A lone tyrosine is the only aromatic residue at this site on the outer membrane lipoprotein-sorting protein of Gammaproteobacteria. The surrounding surface is mostly β-strand, with a mix of aliphatic, polar and charged side chains. Variants of a 117-residue nanobody were compared against this target one mutation at a time, each made from the best design so far, called the parent. Nothing was measured at the bench: all structures and effects on binding were computed.

Target sequence: MFVPSVLAEPSVEQRLKQADSYRQEAGSIKAEVGVNQFVQGSLKATQLYDVYTKPGKGSLVVFKSAAEAGQKMLMQDDNYWLFMPKSRRPIRITPMQKLLGDASVGDISSLSWSESYRAEVKQPKLQVNGEDALELLLEAKSKGASYHKIELVLSASDSFPLAANLYLQSGKLAKTAQFSRGVMNNHPAVISMKLLDGIQQKNETIIEFKGSRTIDIDDKLFNPSYLVRNNLENI

Starting nanobody: EVQLVESGGGLVQPGGSLTLSCAASGFTSTFARMAWYRQAPGKKRELVAYILLTGVPLYMKSVKGRFTISRDNAKNSVYLQMNSLRAEDTAVYYCAADDALGRTTYWGQGTLVTVSS

Here is the predicted structure of the unmutated complex.
Amino acid sequence: MFVPSVLAEPSVEQRLKQADSYRQEAGSIKAEVGVNQFVQGSLKATQLYDVYTKPGKGSLVVFKSAAEAGQKMLMQDDNYWLFMPKSRRPIRITPMQKLLGDASVGDISSLSWSESYRAEVKQPKLQVNGEDALELLLEAKSKGASYHKIELVLSASDSFPLAANLYLQSGKLAKTAQFSRGVMNNHPAVISMKLLDGIQQKNETIIEFKGSRTIDIDDKLFNPSYLVRNNLENI
Amino acid sequence: EVQLVESGGGLVQPGGSLTLSCAASGFTSTFARMAWYRQAPGKKRELVAYILLTGVPLYMKSVKGRFTISRDNAKNSVYLQMNSLRAEDTAVYYCAADDALGRTTYWGQGTLVTVSS
Repeated sequence: MFVPSVLAEPSVEQRLKQADSYRQEAGSIKAEVGVNQFVQGSLKATQLYDVYTKPGKGSLVVFKSAAEAGQKMLMQDDNYWLFMPKSRRPIRITPMQKLLGDASVGDISSLSWSESYRAEVKQPKLQVNGEDALELLLEAKSKGASYHKIELVLSASDSFPLAANLYLQSGKLAKTAQFSRGVMNNHPAVISMKLLDGIQQKNETIIEFKGSRTIDIDDKLFNPSYLVRNNLENI
Repeated sequence: EVQLVESGGGLVQPGGSLTLSCAASGFTSTFARMAWYRQAPGKKRELVAYILLTGVPLYMKSVKGRFTISRDNAKNSVYLQMNSLRAEDTAVYYCAADDALGRTTYWGQGTLVTVSS
């Protein structure tokens, strides 16, 4: 009995979708994210966030650390806003809006590479730490993308993201990233990212994806008028 | 005024070793990546290895296990340790470095490596 199973190499688009799958979950998700800033090897600060993502609606970041309680950031299509407690007017921001250290809101917001970027193979046959890899060059489709250009290294076997250089529109290296493999809800996932600033390399920022779960999320949480009027203490 | 200067090329027997060095001058910040390329006569220039700012090295598969790239960010220098050299490694080796502050790639003038009996 012959089973016709021709294993073709994934297309660039298939690779990006697979890479996204390690950074996203299907459905409406609440994720818990910690950001840890290190200066010269010593932990300087930690900030905590809840990230709510609903397909077709966007992502909402809720600040959970006491000093920043009540602050929220909404990412919807190419529109990004910061909501301050006691303010009736949201502030337009970009996905580069800083959180802590080298982490930006776009780094934790479950934004999709496959939706936001056009990609091509830059280096098809590489080795990284004994693992077969390839490098893709990603170029932003729109202003809403977190970075203008990404040099993204993927595992050849499963398209898991391994490392990236992340560039601004100016061509400046904003930061570099290293991704750590783990398991989230019984699936392979990125469980942390280590970021180094492109200029001040003695400081590290570690984003930890601490957990996530599927929840029902009311569409109103992605409405700027609702967010101005309402506190999200009990979501 | 940024200059990359390669050194360490030469004639070596098959199975031998060489260390290539590349130092940047006239530059006071850092490079987003540093790389070694090579070009054999009649062939296109090809990547050999590159190394990210974090120190993560990446290699062309044909040099896996034989070549080691490293960088010293304090000296803006990159090195290529080449072991178990073969005739097919004969080429001009070029150092390249991508500016972290802009879109410029700087290139050295090359150093010849000849692997021959």

Residues are numbered sequentially along each chain, without an antibody numbering scheme.

The first design changed the nanobody's Arg33 to Leu, in CDR1, and was predicted to weaken binding. A long, positively charged side chain gave way to a shorter hydrophobic one. Neither this design nor the starting nanobody could be placed reliably on the target, so no contact could account for the difference.

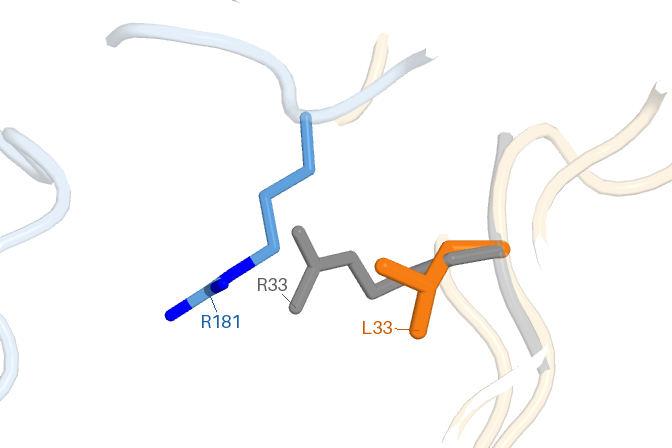
Arg33 to Leu near target Arg181, with the parent overlaid on the variant's pose; close-ups show the old side chain in gray, the new one in orange and target residues in blue. These views use one predicted model apiece and draw its polar contacts as dashes; the text counts only contacts that most of the models share.

Mutating Leu58 to Gln, in CDR2, also reduced predicted binding. Glutamine put a polar amide where there had been branched hydrocarbon, but the binding mode remained uncertain and offered no explanation.

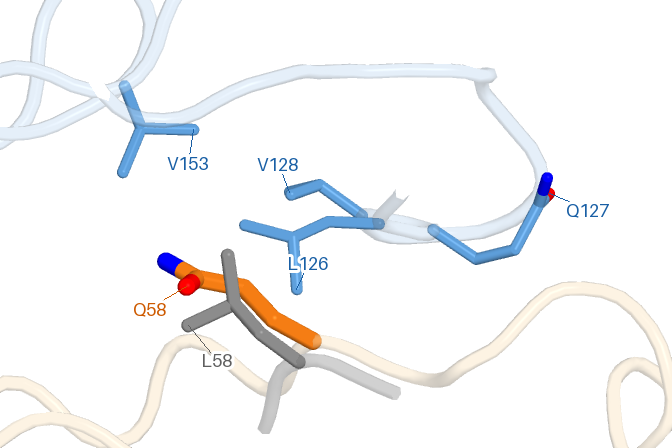
Leu58 to Gln, with target Leu126, Gln127, Val128 and Val153.

At the neighboring CDR2 position, Pro57 to Ser was predicted to be harmful. Proline restricts the backbone, so serine may have loosened the loop, although there was no dependable complex in which to check this.

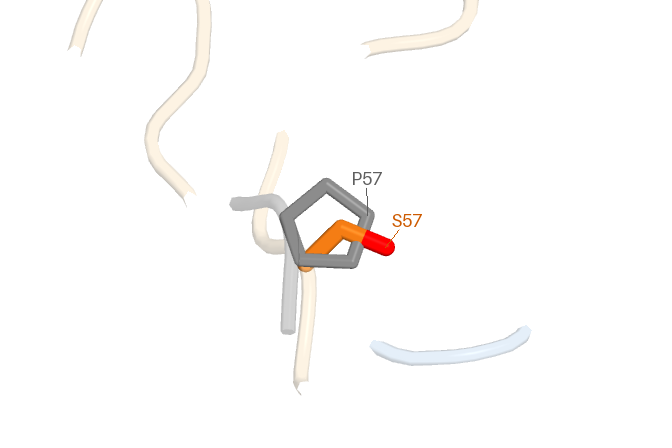
Pro57 to Ser, with no target residue near enough to be drawn.

Back in CDR1, Arg33 to Phe lowered predicted binding. Like leucine, the aromatic ring removed a positive charge, and again the nanobody had no well-defined position on the target. The starting design remained the parent.

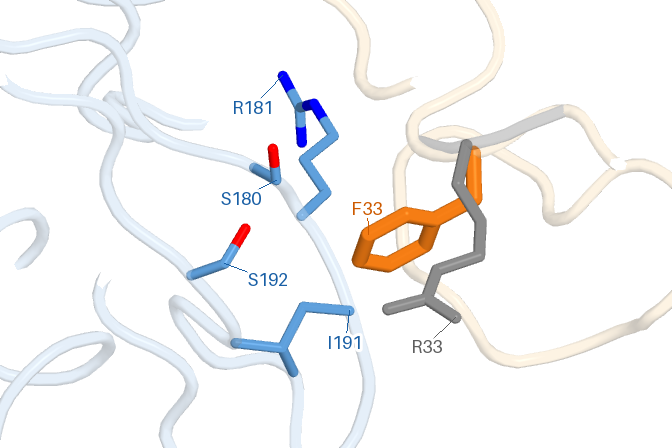
Arg33 to Phe, with the parent overlaid on the variant's pose beside target Ser180, Arg181, Ile191 and Ser192.

Arg103 to Gly, in CDR3, was predicted to strengthen binding greatly. The nanobody now took up a well-defined position, in which Gly103 only grazed target Gly171. With so little direct contact, the gain probably came from removing a bulky, charged side chain that obstructed docking, or from the backbone freedom of glycine. This design became the parent.

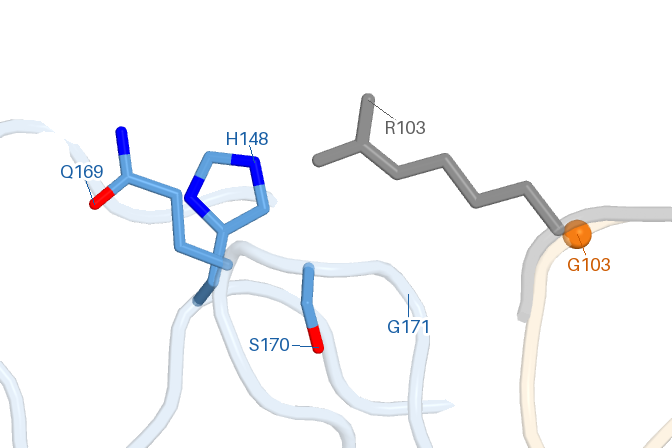
Arg103 to Gly, with target His148, Gln169, Ser170 and Gly171.

On that background, Leu58 to Ala improved predicted binding. In the parent, this CDR2 leucine had rested against target Val128 and Val153, whereas alanine lay against target Leu126. Two packing contacts also appeared elsewhere: nanobody Tyr50 with target Glu135, and nanobody Thr54 with target Thr176. A small nonpolar side chain may have let CDR2 settle closer to this aliphatic patch, which the larger, polar glutamine tried earlier would not have done. Ala58 was carried forward.

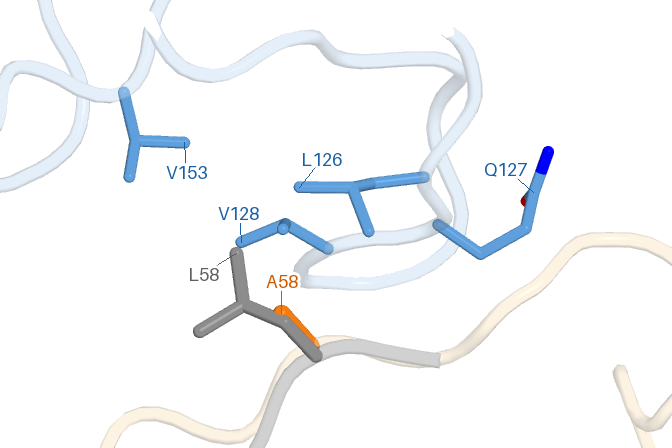
Leu58 to Ala beside target Leu126, Gln127, Val128 and Val153.

Predicted binding fell sharply with Tyr50 to Arg, in CDR2. The tyrosine had done two jobs, packing against target Leu126 and Glu135 and hydrogen bonding to that glutamate. Arginine might seem a natural partner for an acid, yet the variant could no longer be docked reliably. The position appeared to need a rigid ring with a polar tip more than a flexible positive charge.

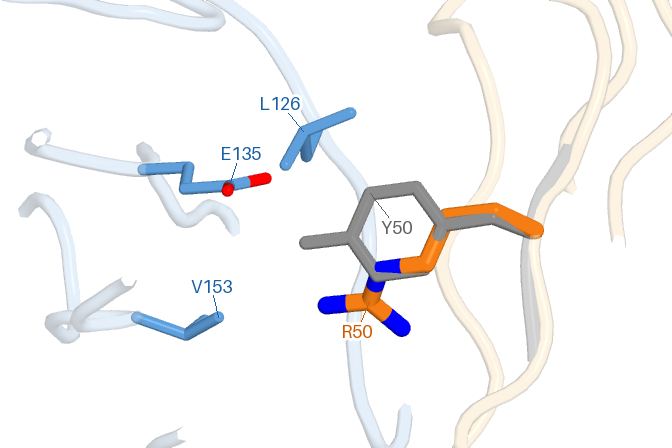
Tyr50 to Arg, overlaid on the parent's pose, with target Leu126, Glu135 and Val153.

Leu53 to Gln, further along CDR2, was predicted to weaken binding. Leucine had lain against target Thr176, Gly198 and Gln201. Glutamine kept the last two and added a hydrogen bond to the Gly198 backbone, but both it and the nanobody's adjacent Thr54 lost their packing with Thr176. The new hydrogen bond apparently did not make up for that loss, and Leu53 was retained.

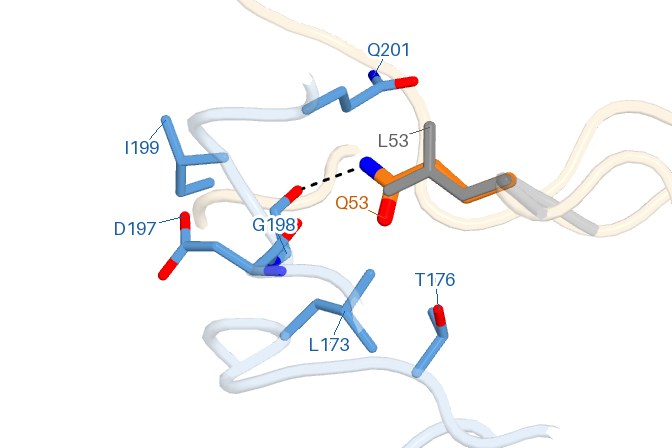
Leu53 to Gln among target Leu173, Thr176, Gly198, Ile199 and Gln201.

In CDR1, Ala32 to Ile was predicted to be very harmful. The alanine had nestled against target Tyr167, the site's single aromatic residue, and Leu173, while its backbone hydrogen bonded to target Asn165. With isoleucine, no reliable complex emerged. These neighbors should suit a hydrophobic group, so the likely problem was a lack of room for a β-branched side chain.

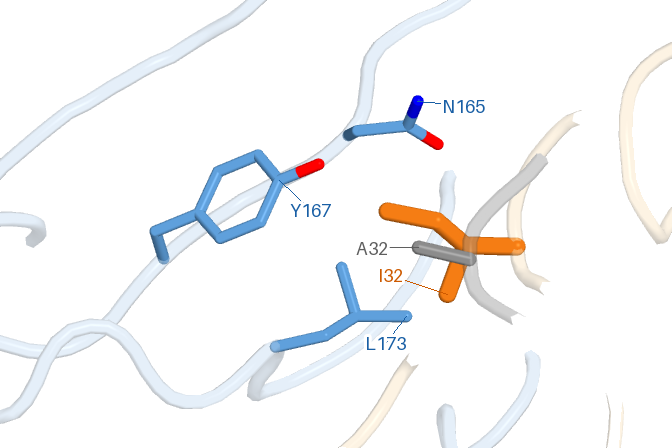
Ala32 to Ile, with target Asn165, Tyr167 and Leu173.

At the same position, Ala32 to Asp greatly reduced predicted binding and left the docking uncertain. Aspartate is smaller than isoleucine but still larger than alanine. It would also have to shed water from its charged group to lie against target Tyr167 and Leu173.

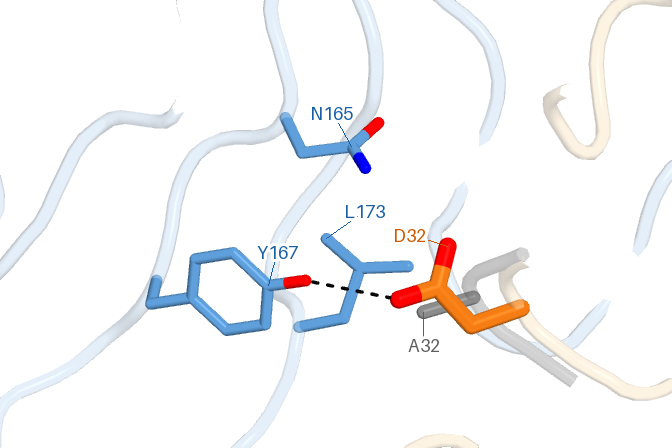
Ala32 to Asp beside target Asn165, Tyr167 and Leu173.

Ala32 to Leu was likewise predicted to weaken binding severely, and the pose again became unreliable. Leucine has neither a charge nor a β-branch, which left size as the simplest explanation for all three mutations. Extra bulk may have pushed CDR1 away and broken its backbone hydrogen bond to target Asn165. Ala32 stayed.

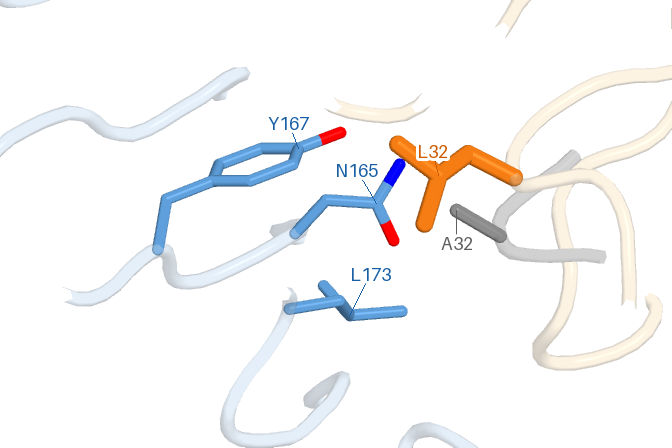
Ala32 to Leu, shown with target Asn165, Tyr167 and Leu173.

Arg33 to Phe was repeated in the parent carrying Gly103 and Ala58, where it was predicted to be highly damaging. This time the parent's contacts suggested a reason. Arg33 had formed salt bridges with target Glu135 and Glu151, despite the nearby positive charge of target Lys122. Phenylalanine could form neither, and the variant had no settled binding mode. Pairing with the two acids seemed to outweigh any repulsion, in keeping with the earlier results for leucine and phenylalanine.

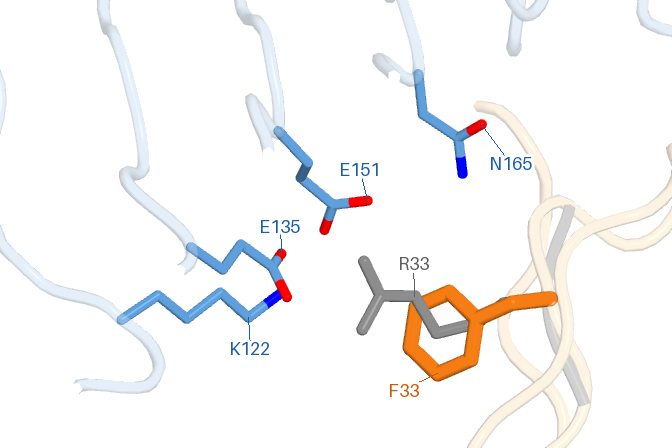
Arg33 to Phe, overlaid on the parent's pose, with target Lys122, Glu135, Glu151 and Asn165.

Changing Leu52 to Ser, in CDR2, caused a large drop in predicted binding, and the nanobody lost its defined position. The leucine had made only glancing contact with target Ala163 and Asn165, too little to explain the result. It may instead have supported the shape of the nanobody's own loops.

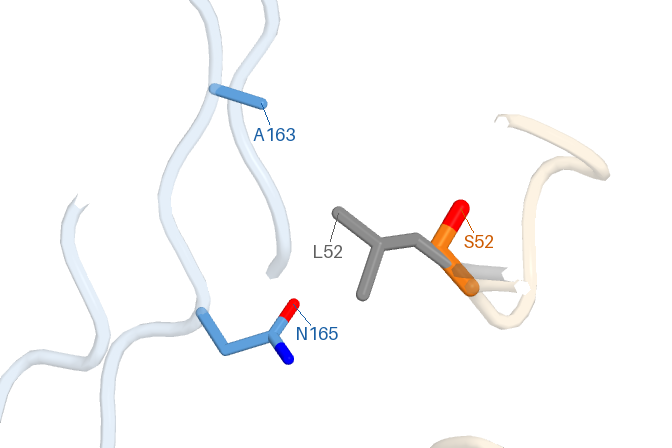
Leu52 to Ser, with target Ala163 and Asn165.

With Thr54 to Ile, also in CDR2, predicted binding was greatly improved. Threonine had packed against target Thr176, Gln178 and Leu196. Isoleucine kept all of these and also reached target Ala177 and Lys194. It shares threonine's β-branch but replaces the hydroxyl with an ethyl group, which probably made a better match for the leucine and the hydrocarbon portions of the polar side chains around it. The mutation was kept.

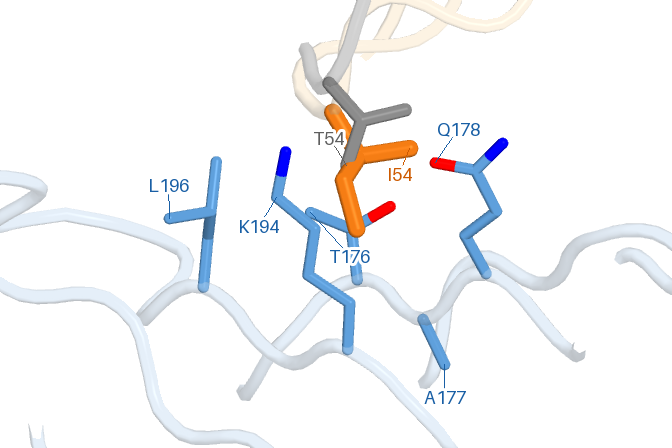
Thr54 to Ile among target Thr176, Ala177, Gln178, Lys194 and Leu196.

The best design overall combined Arg103 to Gly, Leu58 to Ala and Thr54 to Ile. Its interface was modelled with confidence, and its predicted binding was far stronger than that of the starting nanobody.

Final nanobody: EVQLVESGGGLVQPGGSLTLSCAASGFTSTFARMAWYRQAPGKKRELVAYILLIGVPAYMKSVKGRFTISRDNAKNSVYLQMNSLRAEDTAVYYCAADDALGGTTYWGQGTLVTVSS

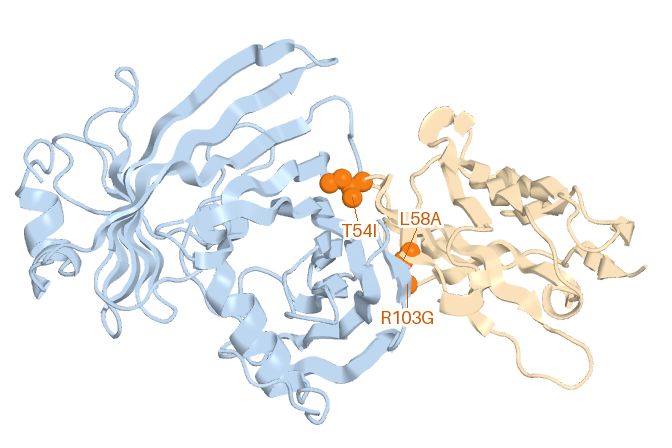
The whole final complex, with the target in pale blue, the nanobody in pale orange and its mutated positions 54, 58 and 103 as orange spheres.

For this target, the predictions favored an interface carried largely by the nanobody's CDR1 and CDR2. In CDR1, that meant a side chain as small as alanine at position 32, against target Tyr167 and Leu173, and arginine at 33 to bridge target Glu135 and Glu151. In CDR2, it meant tyrosine at 50 for both packing and hydrogen bonding, aliphatic side chains at 52, 53 and 54, and a small nonpolar residue at 58. Glycine was preferred to arginine at 103 in CDR3. The final model also had backbone hydrogen bonds from nanobody Tyr59 and Ala100 to target Gln127 and Leu173, respectively, and a salt bridge from framework Lys61 to target Asp132, though no mutation tested these. The predictions argued against giving the nanobody extra bulk at 32, a hydrophobic replacement at 33, arginine at 50 or 103, or polar substitutes for the leucines at 52 and 53.